The target is a DUF1330 domain-containing protein from Bacteroidota, possibly a single domain of it. All structures and outcomes here are computed predictions, untested by experiment.

Target sequence: MNLKIFLIIIGFINPQEQESFEHYATTMRTLYETVDAKVVDPYPIVQTIKGDEKPDFIMVVEFPNQEAFVKLFSSEAYQKIVPYREKGFKKLDVFVSKK

Starting binder, 79 residues: SMTPEEKKERYEELLFQLVIAYNRGVKPSAAFSRLTDILMDDSVSDEEKRRAIREFLRENPGLPREVVELLRQIIEVLQ

In silico complex, binder last:
């Protein structure tokens, strides 16, 4: 039985690199579709109640199985946009869960 | 000893861990994408997959130990 893979993404956008962020985000939406992954619930963050940081958004991406995850994140298309990820975020925390 | 199904599940888990480990610490490369395309292609023999891994390791010195160990474990599963 194949477990579904969930990415939990906490993003802090680099406002000085808006074009890099937008390129990464736009391309990732296309890549998610190519492997039948779906963005479950992007939550823009309005305010921090407790803690020292305010992320710009939290989102979850659901992959149907491990093969879909491996295909996307090993793909040449993904590897080519990693530099835009590095420029477009001040900080990007990504966690993987299985269910 | 593993059943064929257990071997397949171990292989898929190792690929999953490899992609995570690679993206955590290694600069992006088309060579990595070409390797994983080979490893995911069911029409490629286990011998050809092992050969591709060994060539990748030779051509990419300085990979993090975690990535190298995962690649070696994949070779072992393909034995």

The binder rests its first two helices and their connecting loop against a helical stretch of the target and the neighboring strands. From helix 1, F16, V19 and I20 cover a hydrophobic patch around the target's F69, V70 and F73, while E13 pairs with the target's K98. Helix 2 runs past the target's S74 to E76. Each candidate changes the template, the best design so far, and is judged against it.

## Candidate 1: A30E and S33Y

In helix 2, A30 grazes the target's E76, and S33 hydrogen-bonds to the target backbone from S74 to E76. The candidate ranks worse. Y33 bonds to E76 but gives up the backbone bonds, and E30 finds no steady partner. Either the lost bonds or an acid near E76 could be responsible.

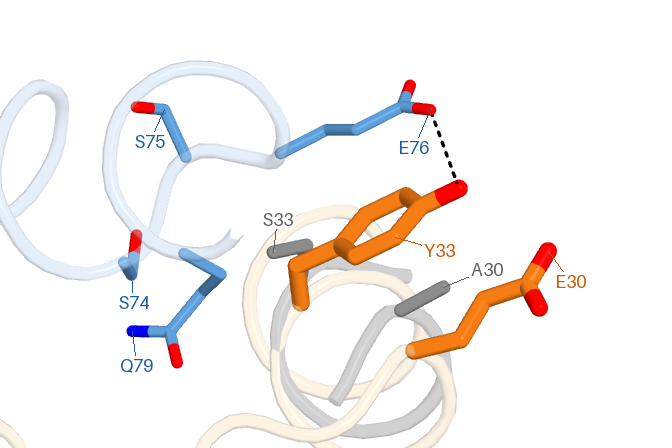
S33Y and A30E beside the target's S74, S75, E76 and Q79, with old side chains gray, new ones orange and target residues blue. In every panel, a dashed line is a polar contact in that particular model; some don't hold up in repeat predictions, and the text doesn't count them.

## Candidate 2: Y22K

Y22, in helix 1, only brushes the target's Q79. With lysine here, the binder is predicted to bind much more weakly. K22 lies against Q79, but F32 loses the target's S74 and S33 loses two backbone bonds, suggesting that the lysine unsettles helix 2.

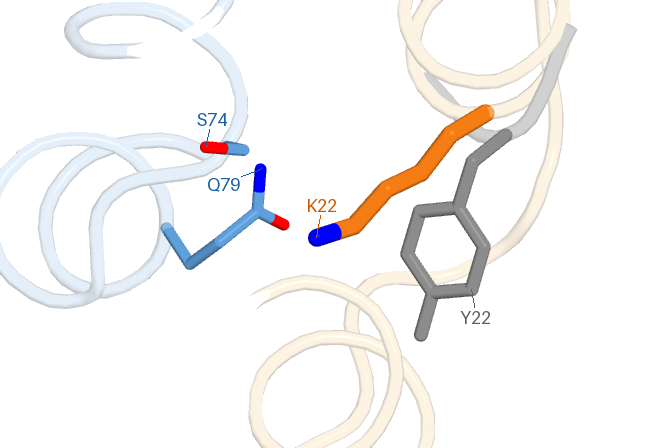
Y22K with the target's S74 and Q79.

## Candidate 3: F16K

F16 sits in helix 1 among the target's I5, Q66, F69, V96 and K98. The predicted loss is large. The binder can no longer be placed with confidence, probably because a charge replaces a ring in a largely hydrophobic pocket, next to a target lysine.

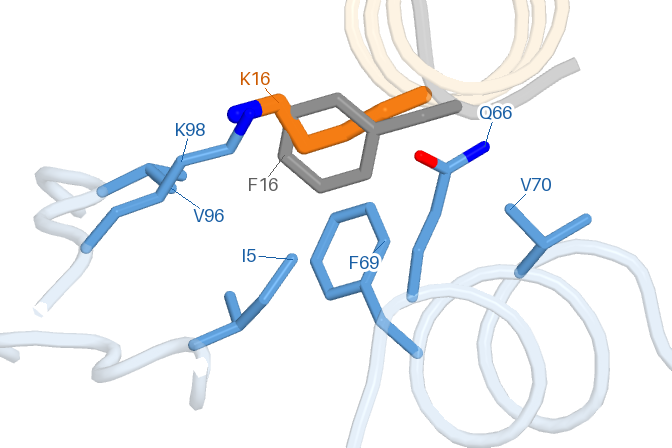
F16K among the target's I5, Q66, F69, V70, V96 and K98.

## Candidate 4: I20V and Y22R

In helix 1, I20 leans on the target's F69 and Y22 skims Q79. Together the changes are predicted to be strongly deleterious. V20 still reaches F69, R22 holds nothing steadily, and F16 loses the target's I5. Given Y22K, I suspect the positive charge at 22, though the pair cannot prove it.

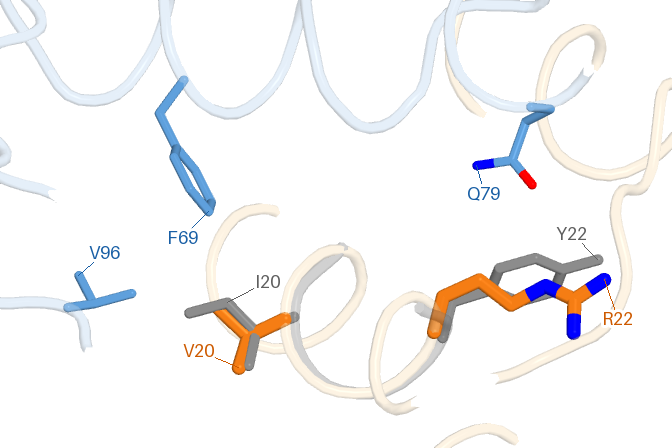
I20V and Y22R with the target's F69, Q79 and V96.

## Candidate 5: E13K and F32L

E13 makes the salt bridge to the target's K98, and F32, in helix 2, rests on S74. This candidate is predicted to bind more weakly. L32 keeps its contact, whereas K13 merely grazes the target's Q66. Charge reversal is a plausible cause, but the missing ring may matter too.

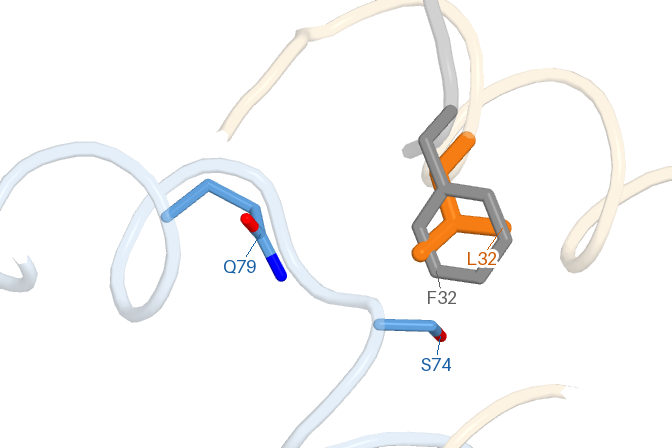
F32L with the target's S74 and Q79.

## Candidate 6: E13H and V19I

Both sit in helix 1, E13 paired with the target's K98 and V19 against V70 and F73. The candidate ranks far worse. H13 cannot keep the salt bridge, while I19 additionally reaches the target's F69 and S74. That wider contact may fail to compensate, or may itself be crowding.

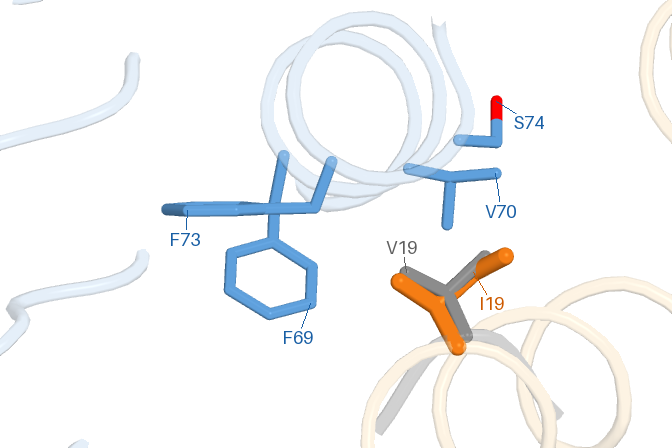
V19I against the target's F69, V70, F73 and S74.

## Candidate 7: Y11F

Y11, in helix 1, has no lasting contact with the target. Removing its hydroxyl is predicted to be neutral. F11 also stays clear. F16 picks up the target's V70 and M40 drops E67, shifts that seem to matter little.

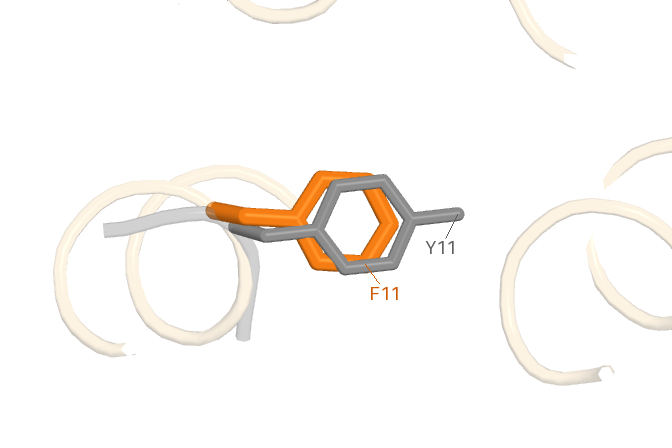
Y11F, with no target residue close enough to draw.

## Candidate 8: Y22N and A30S

Y22 and A30 lightly touch the target's Q79 and E76, respectively. The pair brings a predicted gain and becomes the template. The new side chains touch just as lightly, but the binder's loop moves: G25's backbone bonds to the target's R85, V26 meets E86, and P28 trades Q79 and V82 for P83. N23 loses its bond to Q79. The reseated loop probably explains the gain, though neither change can be credited alone.

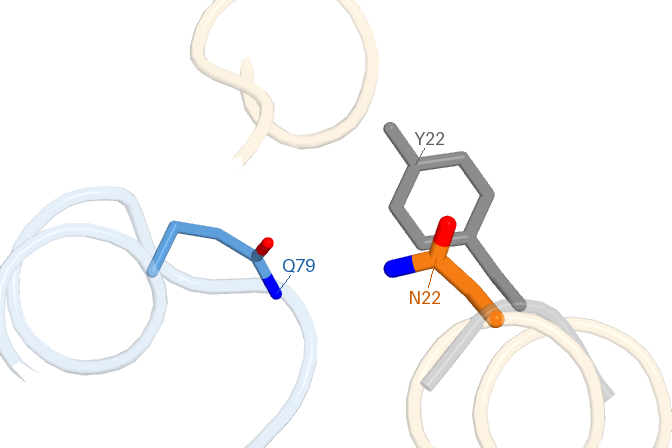
Y22N beside the target's Q79.

## Candidate 9: P28G

P28, in the loop, now lies against the target's P83. The glycine version is predicted to bind more tightly and is carried forward. G28 only skims the target's Q79, V82 and P83, but N23 gains contact with Y78. A more flexible loop may let the end of helix 1 settle closer.

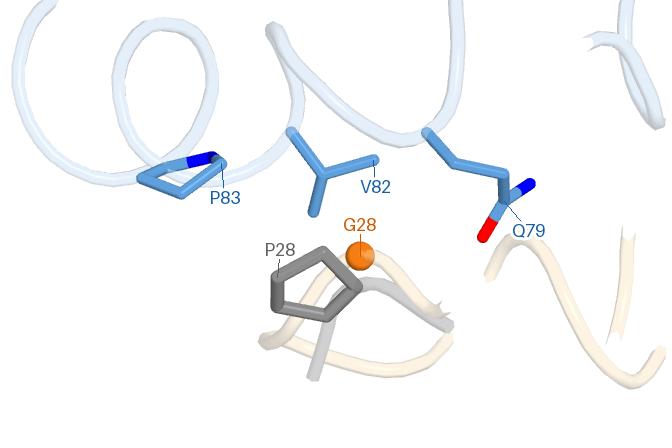
P28G near the target's Q79, V82 and P83.

## Candidate 10: I20F

I20 sits against the target's F69. Phenylalanine gives a large predicted loss. The binder shifts, and F20 meets the target's F73 and V94, with a backbone bond to R85. E12 takes over the K98 salt bridge, V19 leaves V70, and N23 loses its backbone bond to R85. The ring appears too bulky for the original seat.

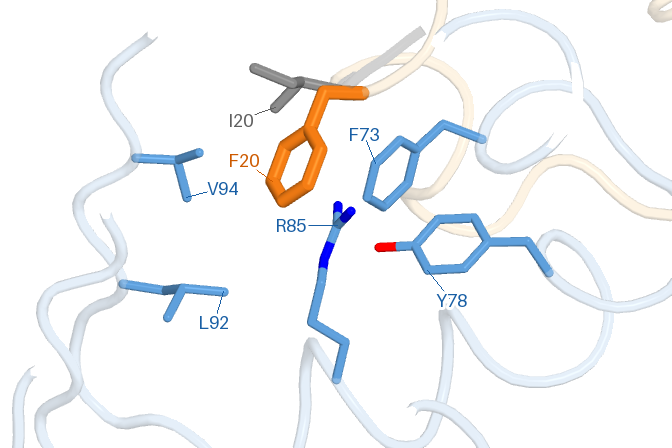
I20F, with the old binder laid onto the new pose, among the target's F73, Y78, R85, L92 and V94.

## Candidate 11: E13D and S29W

E13 pairs with the target's K98, and S29, in the loop, bonds through its backbone to Q79. The result ranks worse. W29 keeps that bond without adding contacts, while D13 loses the salt bridge. Aspartate may simply be too short, although the tryptophan could carry its own cost.

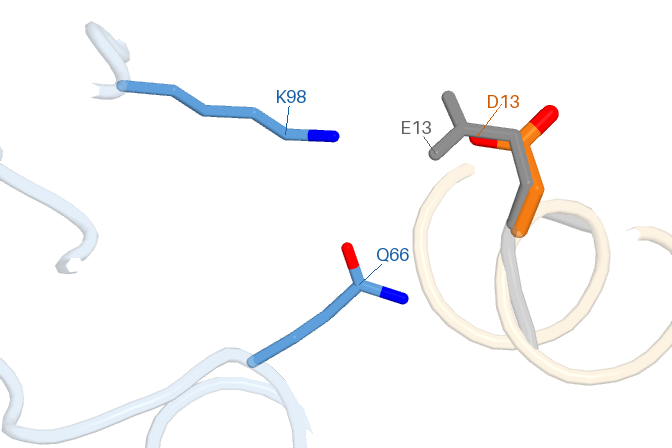
E13D with the target's Q66 and K98.

## Candidate 12: L15Y

In this template, L15 of helix 1 makes only glancing contact with the target's V70. The change is predicted to be deleterious. Y15 sits more fully on V70, but M40 loses its own contact there, so the ring may be displacing a useful neighbor.

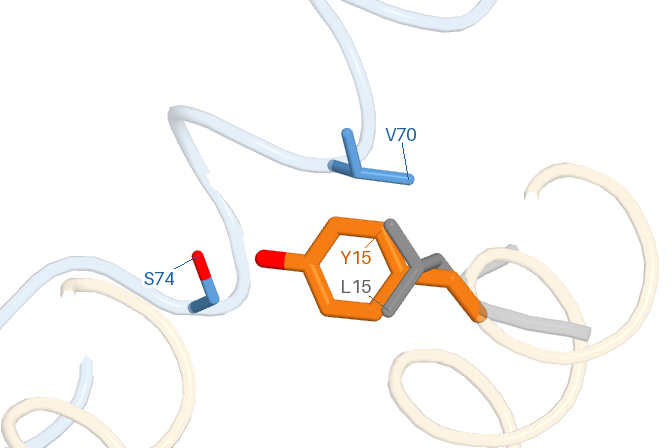
L15Y with the target's V70 and S74.

## Candidate 13: N23F, T36A and L71A

N23, in helix 1, hydrogen-bonds to the target's Y78 and R85, and T36, in helix 2, to S74. The binder's L71, in helix 4, has no steady target contact. The trio ranks better and becomes the template. F23 keeps the backbone bond to R85 and nestles among the target's F73, Y78, R85 and V94. A36 only grazes S74, and A71 stays clear. Burying the new ring is the likeliest reason, though it is not tested alone.

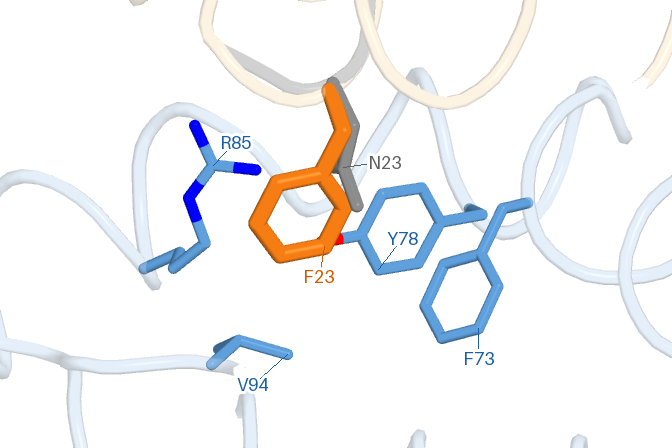
N23F among the target's F73, Y78, R85 and V94.

## Candidate 14: F32I

F32 rests on the target's S74. With isoleucine, predicted binding is much weaker. I32 loses steady contact, and although S33 gains some, N22, G25 and V26 let go of the target's Q79, R85 and E86. The phenylalanine may brace the loop as well as touch the target.

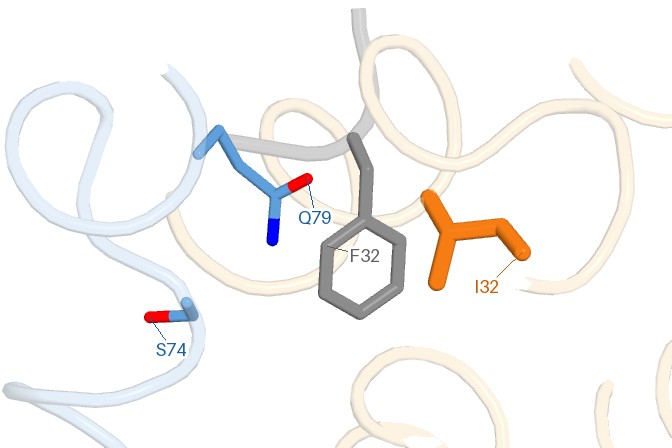
F32I with the target's S74 and Q79.

## Candidate 15: S30G and A36L

In helix 2, S30 now hydrogen-bonds to the target's E76, and A36 brushes S74. The ranking is essentially unchanged, and the template stays. G30 gives up the bond while L36 settles against S74. Either both effects are minor or they cancel.

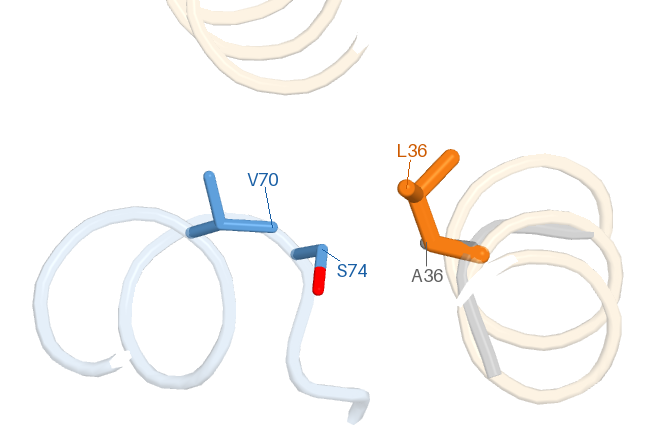
A36L with the target's V70 and S74.

## Candidate 16: E12D and I20V

In helix 1, E12 bonds through its backbone to the target's Q66, and I20 touches F69. Shortening both is predicted to be neutral, and neither change is kept. Both contacts survive. Valine thus seems tolerated at 20, which points further toward Y22R as the problem in candidate 4.

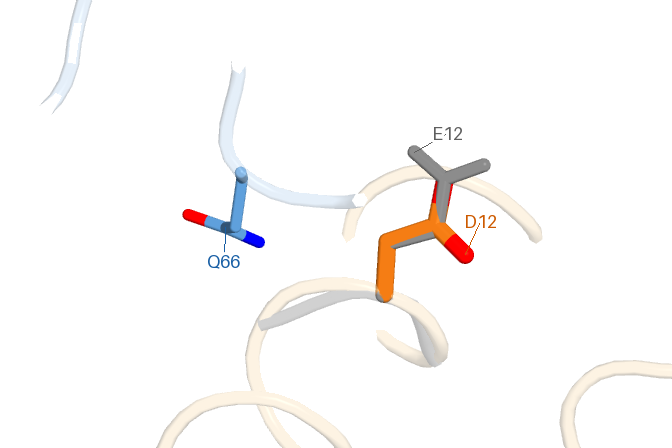
E12D beside the target's Q66.

## Candidate 17: F16V, V26Y and S29Q

F16 contacts the target's I5, Q66, F69, V70 and K98, while in the loop V26 touches E86 and S29 bonds to Q79. The combination is a predicted loss. The loop contacts persist, but V16 reaches only Q66 and F69, and both E12's backbone bond and E13's salt bridge disappear. An underfilled pocket is the most likely explanation.

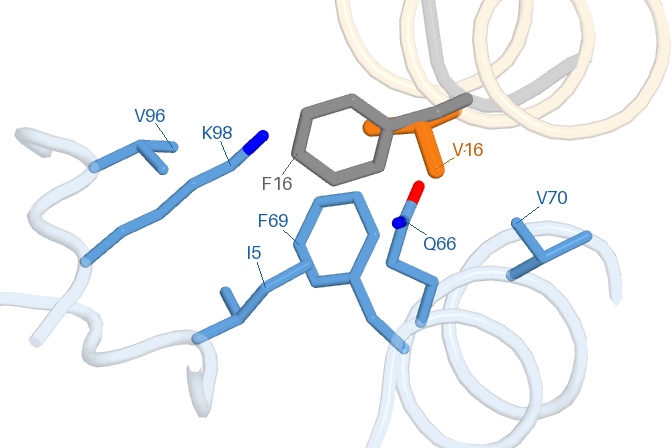
F16V among the target's I5, Q66, F69, V70, V96 and K98.

## What this target wants

The best design is candidate 13, carrying Y22N, N23F, P28G, A30S, T36A and L71A. It ranks far better than the start, and its interface is predicted with confidence.

Final sequence: SMTPEEKKERYEELLFQLVIANFRGVKGSSAFSRLADILMDDSVSDEEKRRAIREFLRENPGLPREVVELARQIIEVLQ

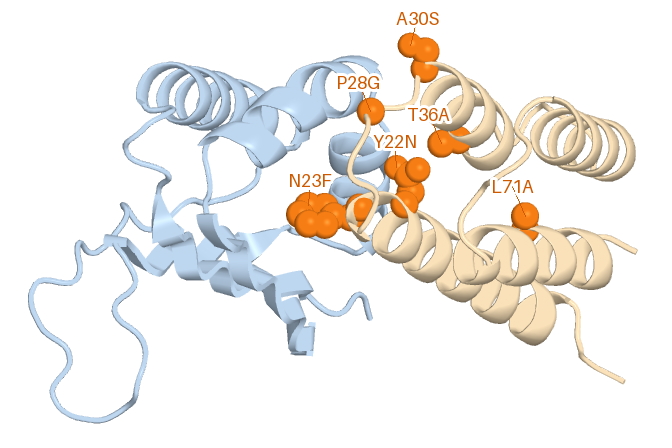
The final complex, with the target pale blue, the binder pale orange and side chains that differ from the start as orange spheres.

The predictions favor two aromatic anchors on helix 1: F16 in the pocket by the target's I5 and F69, and F23 among the target's F73, Y78, R85 and V94. Between them, binder positions 19 and 20 suit modest aliphatic side chains. Glutamate is favored at 13, with the charge and reach to meet the target's K98, although every replacement there comes with a second change.

Around the loop, the predictions favor asparagine at 22 and glycine at 28, with the binder's backbone bonding to the target's Q79 and R85. On helix 2 they favor F32 against the target's S74 and a small polar residue at 33, while 36 appears more permissive. They argue against positive charge at 16 or 22, added aromatic bulk at 15 or 20, and isoleucine at 32. Extra contact at one position is of little use when it dislodges the neighbors.